The target is a two-component system response regulator from Rhodocyclales, possibly a single domain of it. The modelled site combines loops near both ends of its chain with neighboring loops, strands and helices.

Target sequence: MSQTKTLTTERGTPLRLLVVVPEQEGESAVERHLARTAAPGCEVIGRAFTETQALHRYFQCVPDVVILDCAVVPEEPARLVGLLKRMAPGSCIIALVGAADSVAACAARALGADAVGLLDDLSGLLDKLAAADTV

The binder is a nanobody, which starts as: QVQLQESGGGLVQPGGSLRLSCAASGFTVSKTIMRWYRQAPGEEREFVAFINRFSDSANYADSVKGRFTISRDNGKNTLYLQMNSLKPEDTAVYFCVAKISLREDSWGQGTQVTVSS

The two are predicted to dock like this:
Amino acid sequence: MSQTKTLTTERGTPLRLLVVVPEQEGESAVERHLARTAAPGCEVIGRAFTETQALHRYFQCVPDVVILDCAVVPEEPARLVGLLKRMAPGSCIIALVGAADSVAACAARALGADAVGLLDDLSGLLDKLAAADTV
Amino acid sequence: QVQLQESGGGLVQPGGSLRLSCAASGFTVSKTIMRWYRQAPGEEREFVAFINRFSDSANYADSVKGRFTISRDNGKNTLYLQMNSLKPEDTAVYFCVAKISLREDSWGQGTQVTVSS
């Protein structure tokens, strides 16, 4: 008679996300994409539409990852990355840009974003950032 | 390969203090999203505290704010929970939790904390 191991539930706690996107009615494209591609693994716990809101919300909710749509401030598309990194050096930031070789992408990397990519890349970027550094 | 081992629980009087430890192996605590949860008898698991993967930034359940402090020692690959001003309602099994991937966590076996006169 073979012995069957009892498995405990290993369902993960959702990754807690702050999304920083241009103001609009209803869910943003970022939120819709997350719901479609990553939802059991993540949860949007806050939204912000300006740099000031993003900074306030960050310290209010202390998210695991900030998802920054660089279109929030088109004139200075990655400035928030620098602001957050100075005020919260351990913050984890994914900067979403319109093109991988854009000025915004270069700026986000230079300012210390932990990942930079297109919206379509977001679930993969989250997978990499959530993964523990295993031996 | 990934292992979490909690310790430091015990019986303490109201107003007392305990420090819980969570020794980790198979991964790097300083590069991992780490949380404490607790579960009282007959209750669901409840979020207590988390610490971000690279900073001193922490968040706490409202019920423990100002009394509990989450921290880590990267040299020892260990997560801590300092619990002060303990109350009977803090009685629970406390779990150390590590996010392994987007959809998977690793849980310790828990350590019992009992606050009773």
């Amino acid at each position: 008679m073979s012995q069957t191991k009892t498995l405990t539930t290993e369902r993960g706690t959702p990754l807690r996300l702050l999304v920083v996107v241009p103001e609009q009615e209803g869910e943003s494209a970022v939120e819709r994409h997350l719901a479609r591609t990553a939802a059991p693994g993540c949860e949007v716990i806050g939204r912000a539409f300006t740099e000031t809101q993003a900074l306030h919300r960050y310290f209010q909710c202390v998210p695991d990852v900030v998802i920054l749509d660089c279109a929030v401030v088109p004139e200075e598309p990655a400035r928030l990355v620098g602001l957050l990194k100075r005020m919260a050096p351990g913050s984890c930031i994914i900067a979403l840009v319109g093109a991988a070789d854009s000025v915004a992408a270069c700026a986000a990397r230079a300012l210390g974003a932990d990942a930079v990519g297109l919206l379509d890349d977001l679930s993969g970027l989250l997978d990499k950032l959530a993964a523990a550094d295993t031996v | 390969q990934v292992q979490l081992q909690e310790s430091g629980g015990g019986l303490v009087q109201p107003g007392g203090s305990l420090r819980l430890s969570c020794a980790a192996s198979g991964f790097t605590v300083s590069k991992t999203i780490m949380r404490w949860y607790r579960q009282a008898p007959g209750e669901e698991r409840e979020f207590v505290a988390f610490i971000n993967r690279f900073s001193d930034s922490a968040n706490y359940a409202d019920s423990v704010k100002g009394r509990f402090t989450i921290s880590r020692d990267n040299g020892k690959n260990t997560l801590y929970l300092q619990m002060n001003s303990l109350k009977p309602e803090d009685t629970a099994v406390y779990f150390c939790v590590a996010k392994i991937s987007l959809r998977e966590d690793s849980w310790g076996q828990g350590t019992q904390v009992t606050v009773s006169s």

All structures and binding outcomes here are computational estimates, and none has been measured. Numbering runs sequentially along each chain rather than by an antibody scheme. Each variant is built on, and compared with, the working design, the best so far.

## Position 33

Binder Ile33, in CDR1, rests against target Asp64. What does I33F do?

Result: The replacement is expected to help and enters the working design. Phe33 lightly contacts target Asp64, Val65, Leu129 and Ala130, so the ring probably reaches a largely nonpolar patch that isoleucine misses.

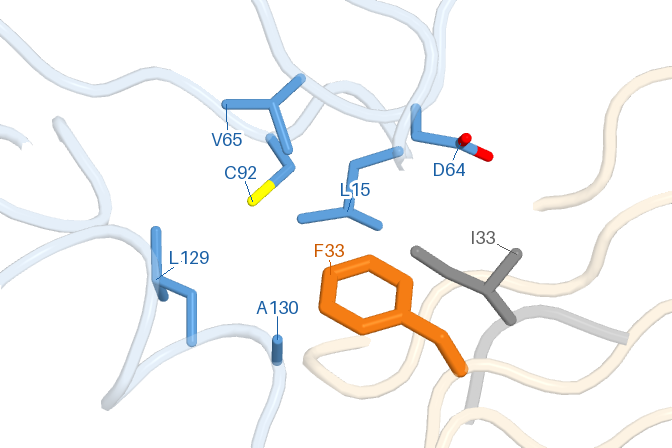
I33F near target Asp64, Val65 and Leu129, with the old side chain gray, the new one orange and target residues blue. In every panel, a dashed line is a polar contact in that particular model; some don't hold up in repeat predictions, and the text doesn't count them.

## Position 105

In CDR3, Asp105 lies against target Gly12 and hydrogen-bonds to both backbone and side chain of Thr13. How does D105W fare?

Result: It is predicted to bind far worse and is dropped. No reliable pose emerges; plausibly, the bulky indole cannot reproduce the carboxylate's hydrogen bonds.

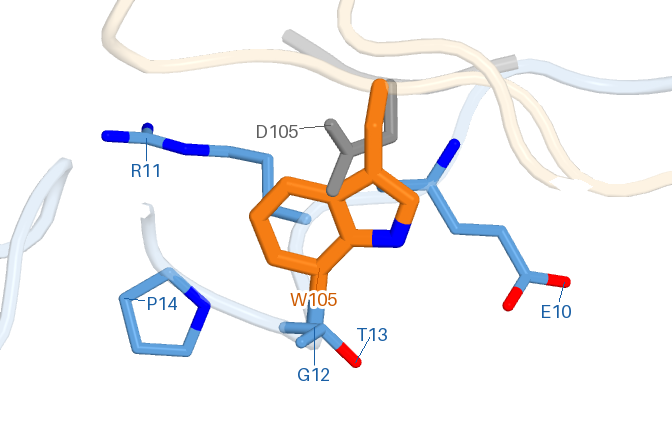
D105W beside target Gly12 and Thr13.

## Position 100

The backbone of CDR3's Ile100 hydrogen-bonds to that of target Ala132. What follows from I100P?

Result: The change is computed to be strongly unfavorable, with no dependable model, so Ile100 stays. Proline lacks an amide hydrogen and restricts the backbone, either of which could disrupt this pairing.

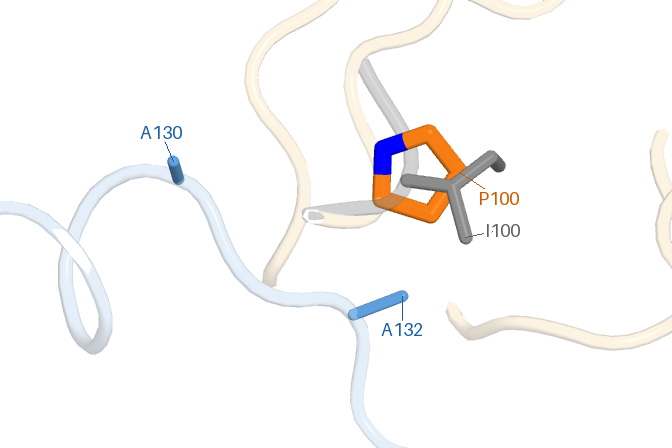
I100P with target Ala130 and Ala132.

## Position 33 again

Binder Phe33 brushes target Asp64, Val65, Leu129 and Ala130. What happens with F33V?

Result: Valine is expected to hurt badly and is rejected. The complex cannot be modelled with confidence, but this side chain is probably too short to reach the patch.

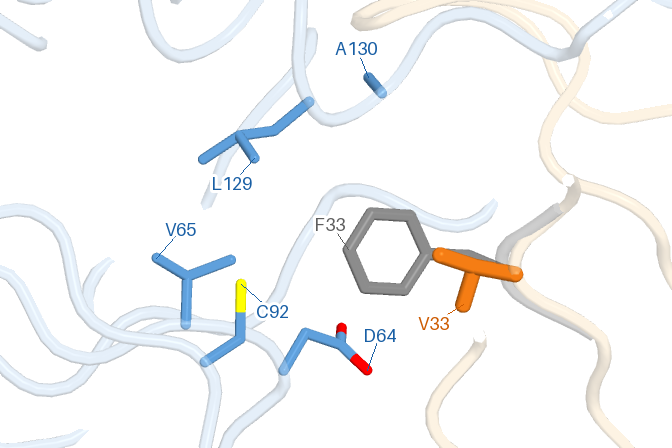
F33V, overlaid on the earlier pose, near target Val65 and Leu129.

## Position 54

Phe54 of CDR2 sits against target Cys92. How does F54I compare?

Result: It is predicted to be neutral, and Phe54 remains. Ile54 grazes target Asp114, while binder Phe33 settles against target Val65, perhaps offsetting the lost contact.

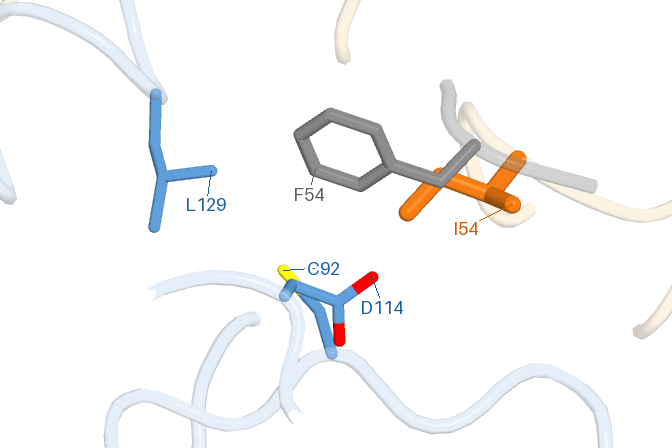
F54I with target Cys92, Asp114 and Leu129.

## Positions 27, 28 and 52

In CDR1, Phe27 contacts target Thr134, and Thr28 pairs backbones with target Asp133; CDR2's Asn52 skims target Gly90. What of F27I+T28S+N52D?

Result: The set is predicted to be highly deleterious and is discarded. With no trustworthy pose and three simultaneous replacements, the cause cannot be assigned.

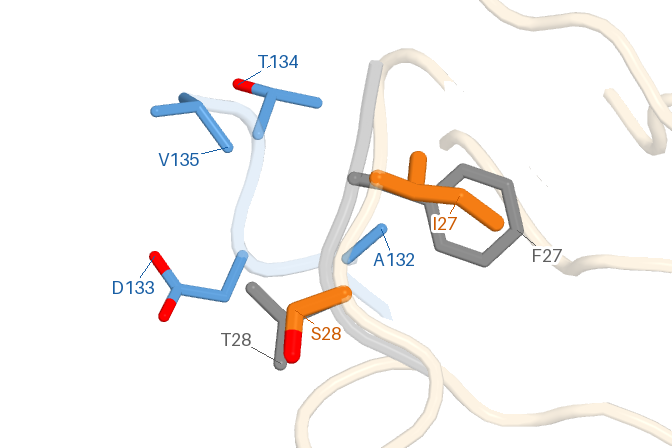
F27I+T28S, overlaid on the earlier pose, beside target Asp133 and Thr134.

## Position 50

CDR2's Phe50 only just reaches target Asp64. What does F50G do?

Result: This variant is predicted to bind much worse, lacks a convincing pose and is set aside. So faint a contact hardly explains that; the side chain may support the nanobody's own structure.

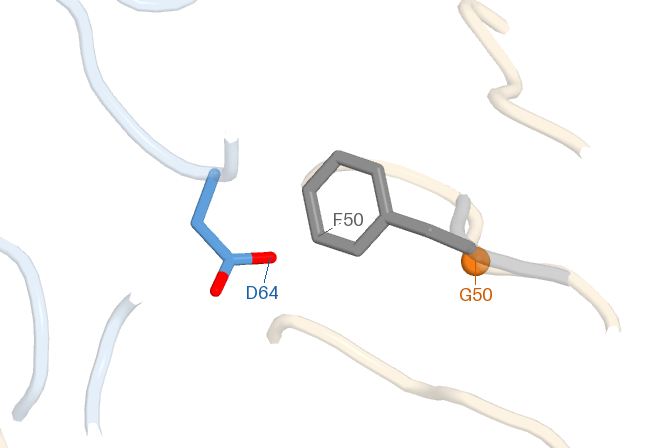
F50G, overlaid on the earlier pose, near target Asp64.

## Position 105 again

Binder Asp105 still contacts target Gly12 and hydrogen-bonds to Thr13. How does D105T fare?

Result: It is computed to be unfavorable, so aspartate stays. Thr105 touches target Thr13 without the hydrogen bonds, a likely reason for the decline. Binder Lys31 also loses its salt bridge to target Asp133.

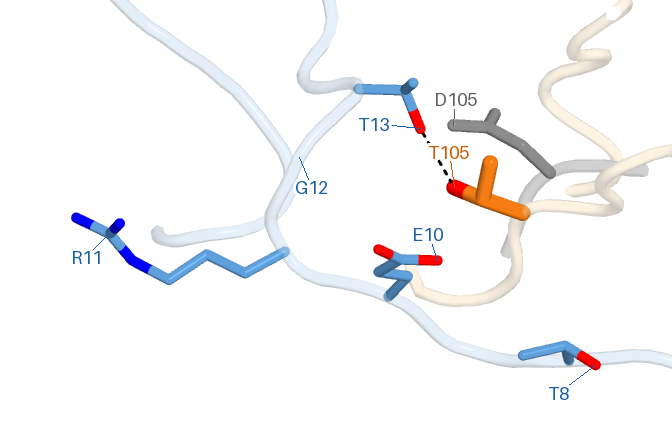
D105T near target Glu10, Gly12 and Thr13.

## Leucine at 105

Leucine resembles aspartate in shape but is nonpolar. What does D105L do in the binder, opposite target Gly12 and Thr13?

Result: It is expected to hurt severely and is not kept. No reliable pose is found, but the three replacements together suggest that this loop favors aspartate's hydrogen bonding.

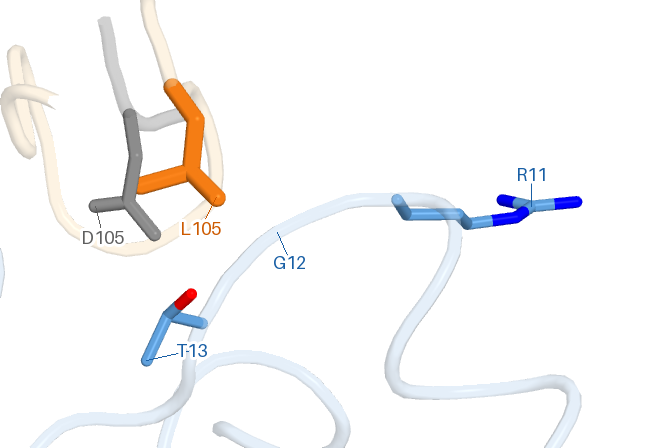
D105L beside target Arg11, Gly12 and Thr13.

## Positions 50, 101 and 104

Binder Phe50 grazes target Asp64. In CDR3, Ser101 brushes target Ala130 and Ala131, while Glu104 has no lasting partner. What comes of F50L+S101G+E104L?

Result: The combination is predicted to be beneficial and becomes the working design. Leu50 lies against target Arg16, Gly101 keeps the light alanine contacts, and Leu104 skims target Thr8, Thr9 and Glu10. Binder Ile100 loses its backbone bond to target Ala132. New packing or less negative charge near Glu10 may contribute, but no replacement can be credited alone.

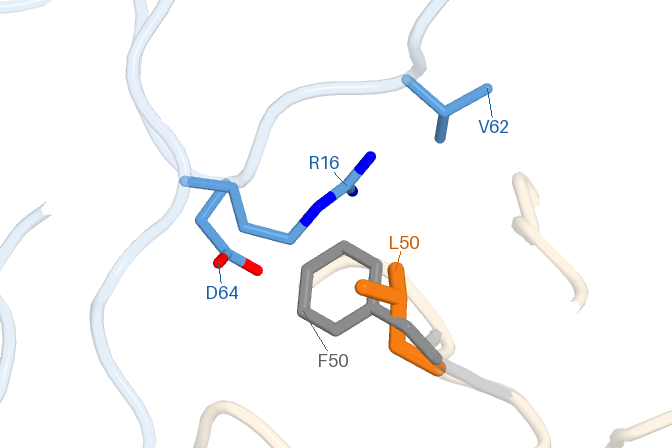
F50L near target Arg16, Val62 and Asp64, with the old binder overlaid on the new pose.

## Positions 33, 101 and 103

Binder Phe33 now nestles against target Leu15, Asp64, Val65 and Ala130, and binder Gly101 grazes target Ala130 and Ala131. CDR3's Arg103 hydrogen-bonds to the target backbone at Gly12, Thr37 and Ala38. What about F33I+G101S+R103S?

Result: The trio is computed to be very unfavorable, yields no credible pose and is dropped. Losing the ring's packing and the arginine's bonds could both matter, though neither is isolated here.

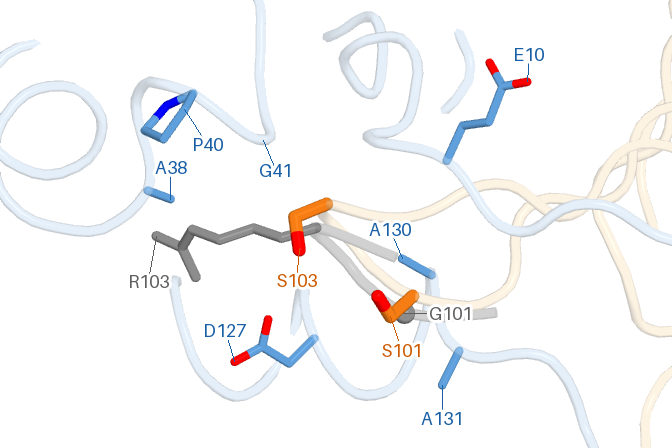
G101S+R103S near target Ala38, Asp127 and Ala130.

## Position 99

Lys99 in CDR3 lies along target Leu15 and hydrogen-bonds to the backbone of target Thr13. How does K99Y compare?

Result: Tyrosine is predicted to be strongly deleterious, so lysine stays. The pose is unresolved, but a rigid ring probably cannot mimic a slender chain tipped with a hydrogen-bond donor.

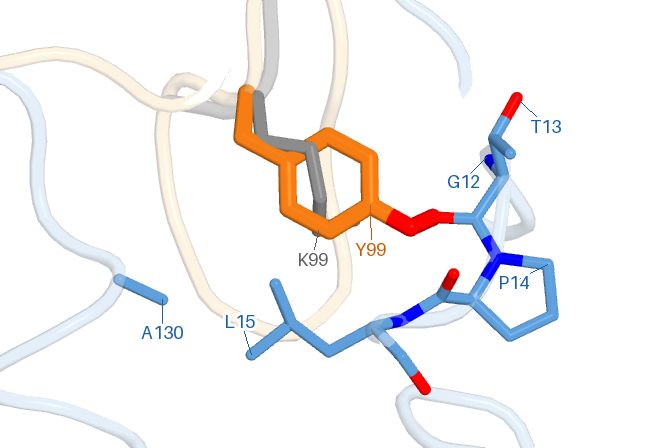
K99Y with target Thr13, Pro14 and Leu15.

## Position 101

Binder Gly101 makes glancing contact with target Ala130 and Ala131. What does G101E do?

Result: It is expected to hurt, and glycine is retained. Glu101 brushes the same alanines, and its neighbors even gain contacts, so the contacts do not explain the outcome.

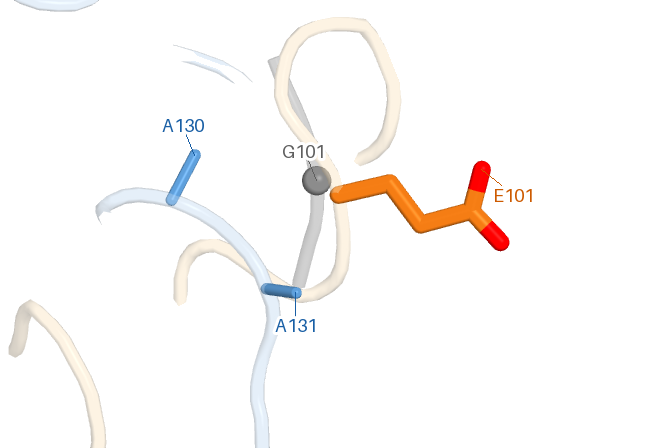
G101E beside target Ala130 and Ala131.

## Positions 32, 53 and 59

CDR1's Thr32 skims target Ala132. In CDR2, Arg53 hydrogen-bonds to the backbone of target Leu129, and Asn59 rests on target Val62. What follows from T32D+R53N+N59G?

Result: The variant is predicted to bind worse and is not adopted. Asp32 contacts target Ala132 and bonds to the backbone of Asp133, but Asn53 has no stable partner and Gly59 scarcely reaches target Val62. The CDR2 losses may outweigh the gain.

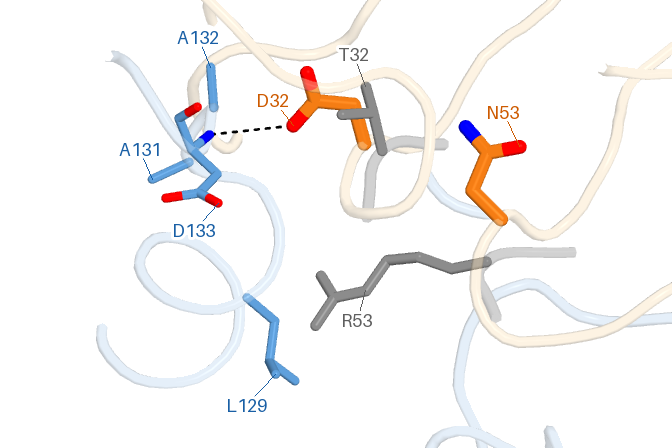
T32D+R53N near target Leu129, Ala132 and Asp133.

## Position 55

Ser55 of CDR2 lies against target Gly90. How does S55G fare?

Result: It is computed to be favorable and is carried forward. Gly55 has no persistent contact itself, but binder Phe33 gains target Cys92 and Leu129, and framework Phe47 meets target Arg16. Glycine may let the loop resettle, although binder Arg53 loses its bond to target Leu129.

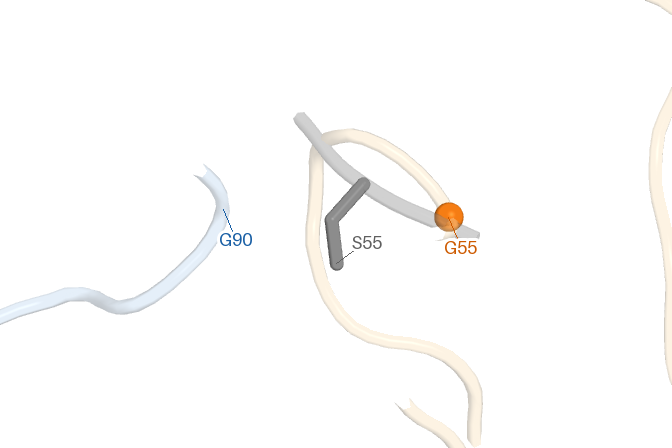
S55G beside target Gly90.

## Position 52

Binder Asn52 now hydrogen-bonds to target Tyr58 and contacts target Gly90. What happens with N52I?

Result: It is predicted to be neutral, leaving the working design unchanged. Ile52 keeps the Gly90 contact without the hydrogen bond, suggesting that the bond adds little or that shifts elsewhere compensate.

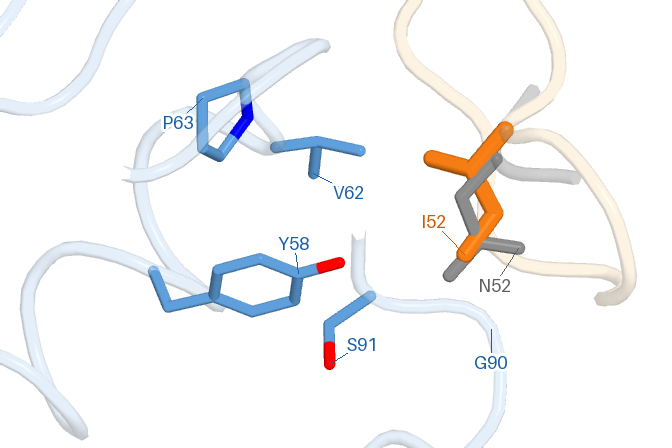
N52I with target Tyr58, Val62 and Gly90.

## What this target wants

The best design carries I33F+F50L+S55G+S101G+E104L: QVQLQESGGGLVQPGGSLRLSCAASGFTVSKTFMRWYRQAPGEEREFVALINRFGDSANYADSVKGRFTISRDNGKNTLYLQMNSLKPEDTAVYFCVAKIGLRLDSWGQGTQVTVSS

It is predicted to bind far better than the start, with moderate confidence in the modelled interface.

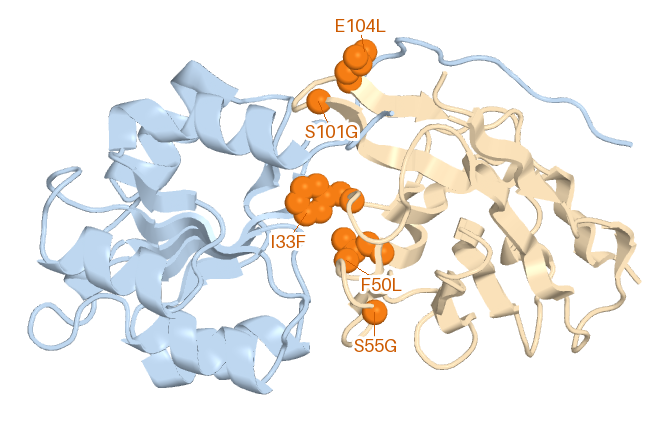
The final complex, with the target pale blue, the binder pale orange and side chains that differ from the start as orange spheres.

The predictions favor an aromatic ring at binder position 33, filling the patch around target Leu15, Val65, Cys92 and Leu129. They also favor polar partners for target Thr13, notably binder Lys99 and Asp105. In the final model, binder Leu102 packs between target Leu15 and Leu126, binder Arg103 bonds to the target backbone from Thr37 to Ala39, and binder Lys31, Arg35 and Arg53 form salt bridges with target Asp133, Asp64 and Asp114, respectively. None of these five binder residues is tested alone.

Glycine is preferred over serine at binder position 55 and over glutamate at 101, while the leucines at 50 and 104 are supported only as part of a combination. Positions 52 and 54 appear to tolerate isoleucine. The predictions argue against shrinking residue 33, removing the side chain at 50, placing tyrosine at 99 or proline at 100, and giving up the carboxylate at 105.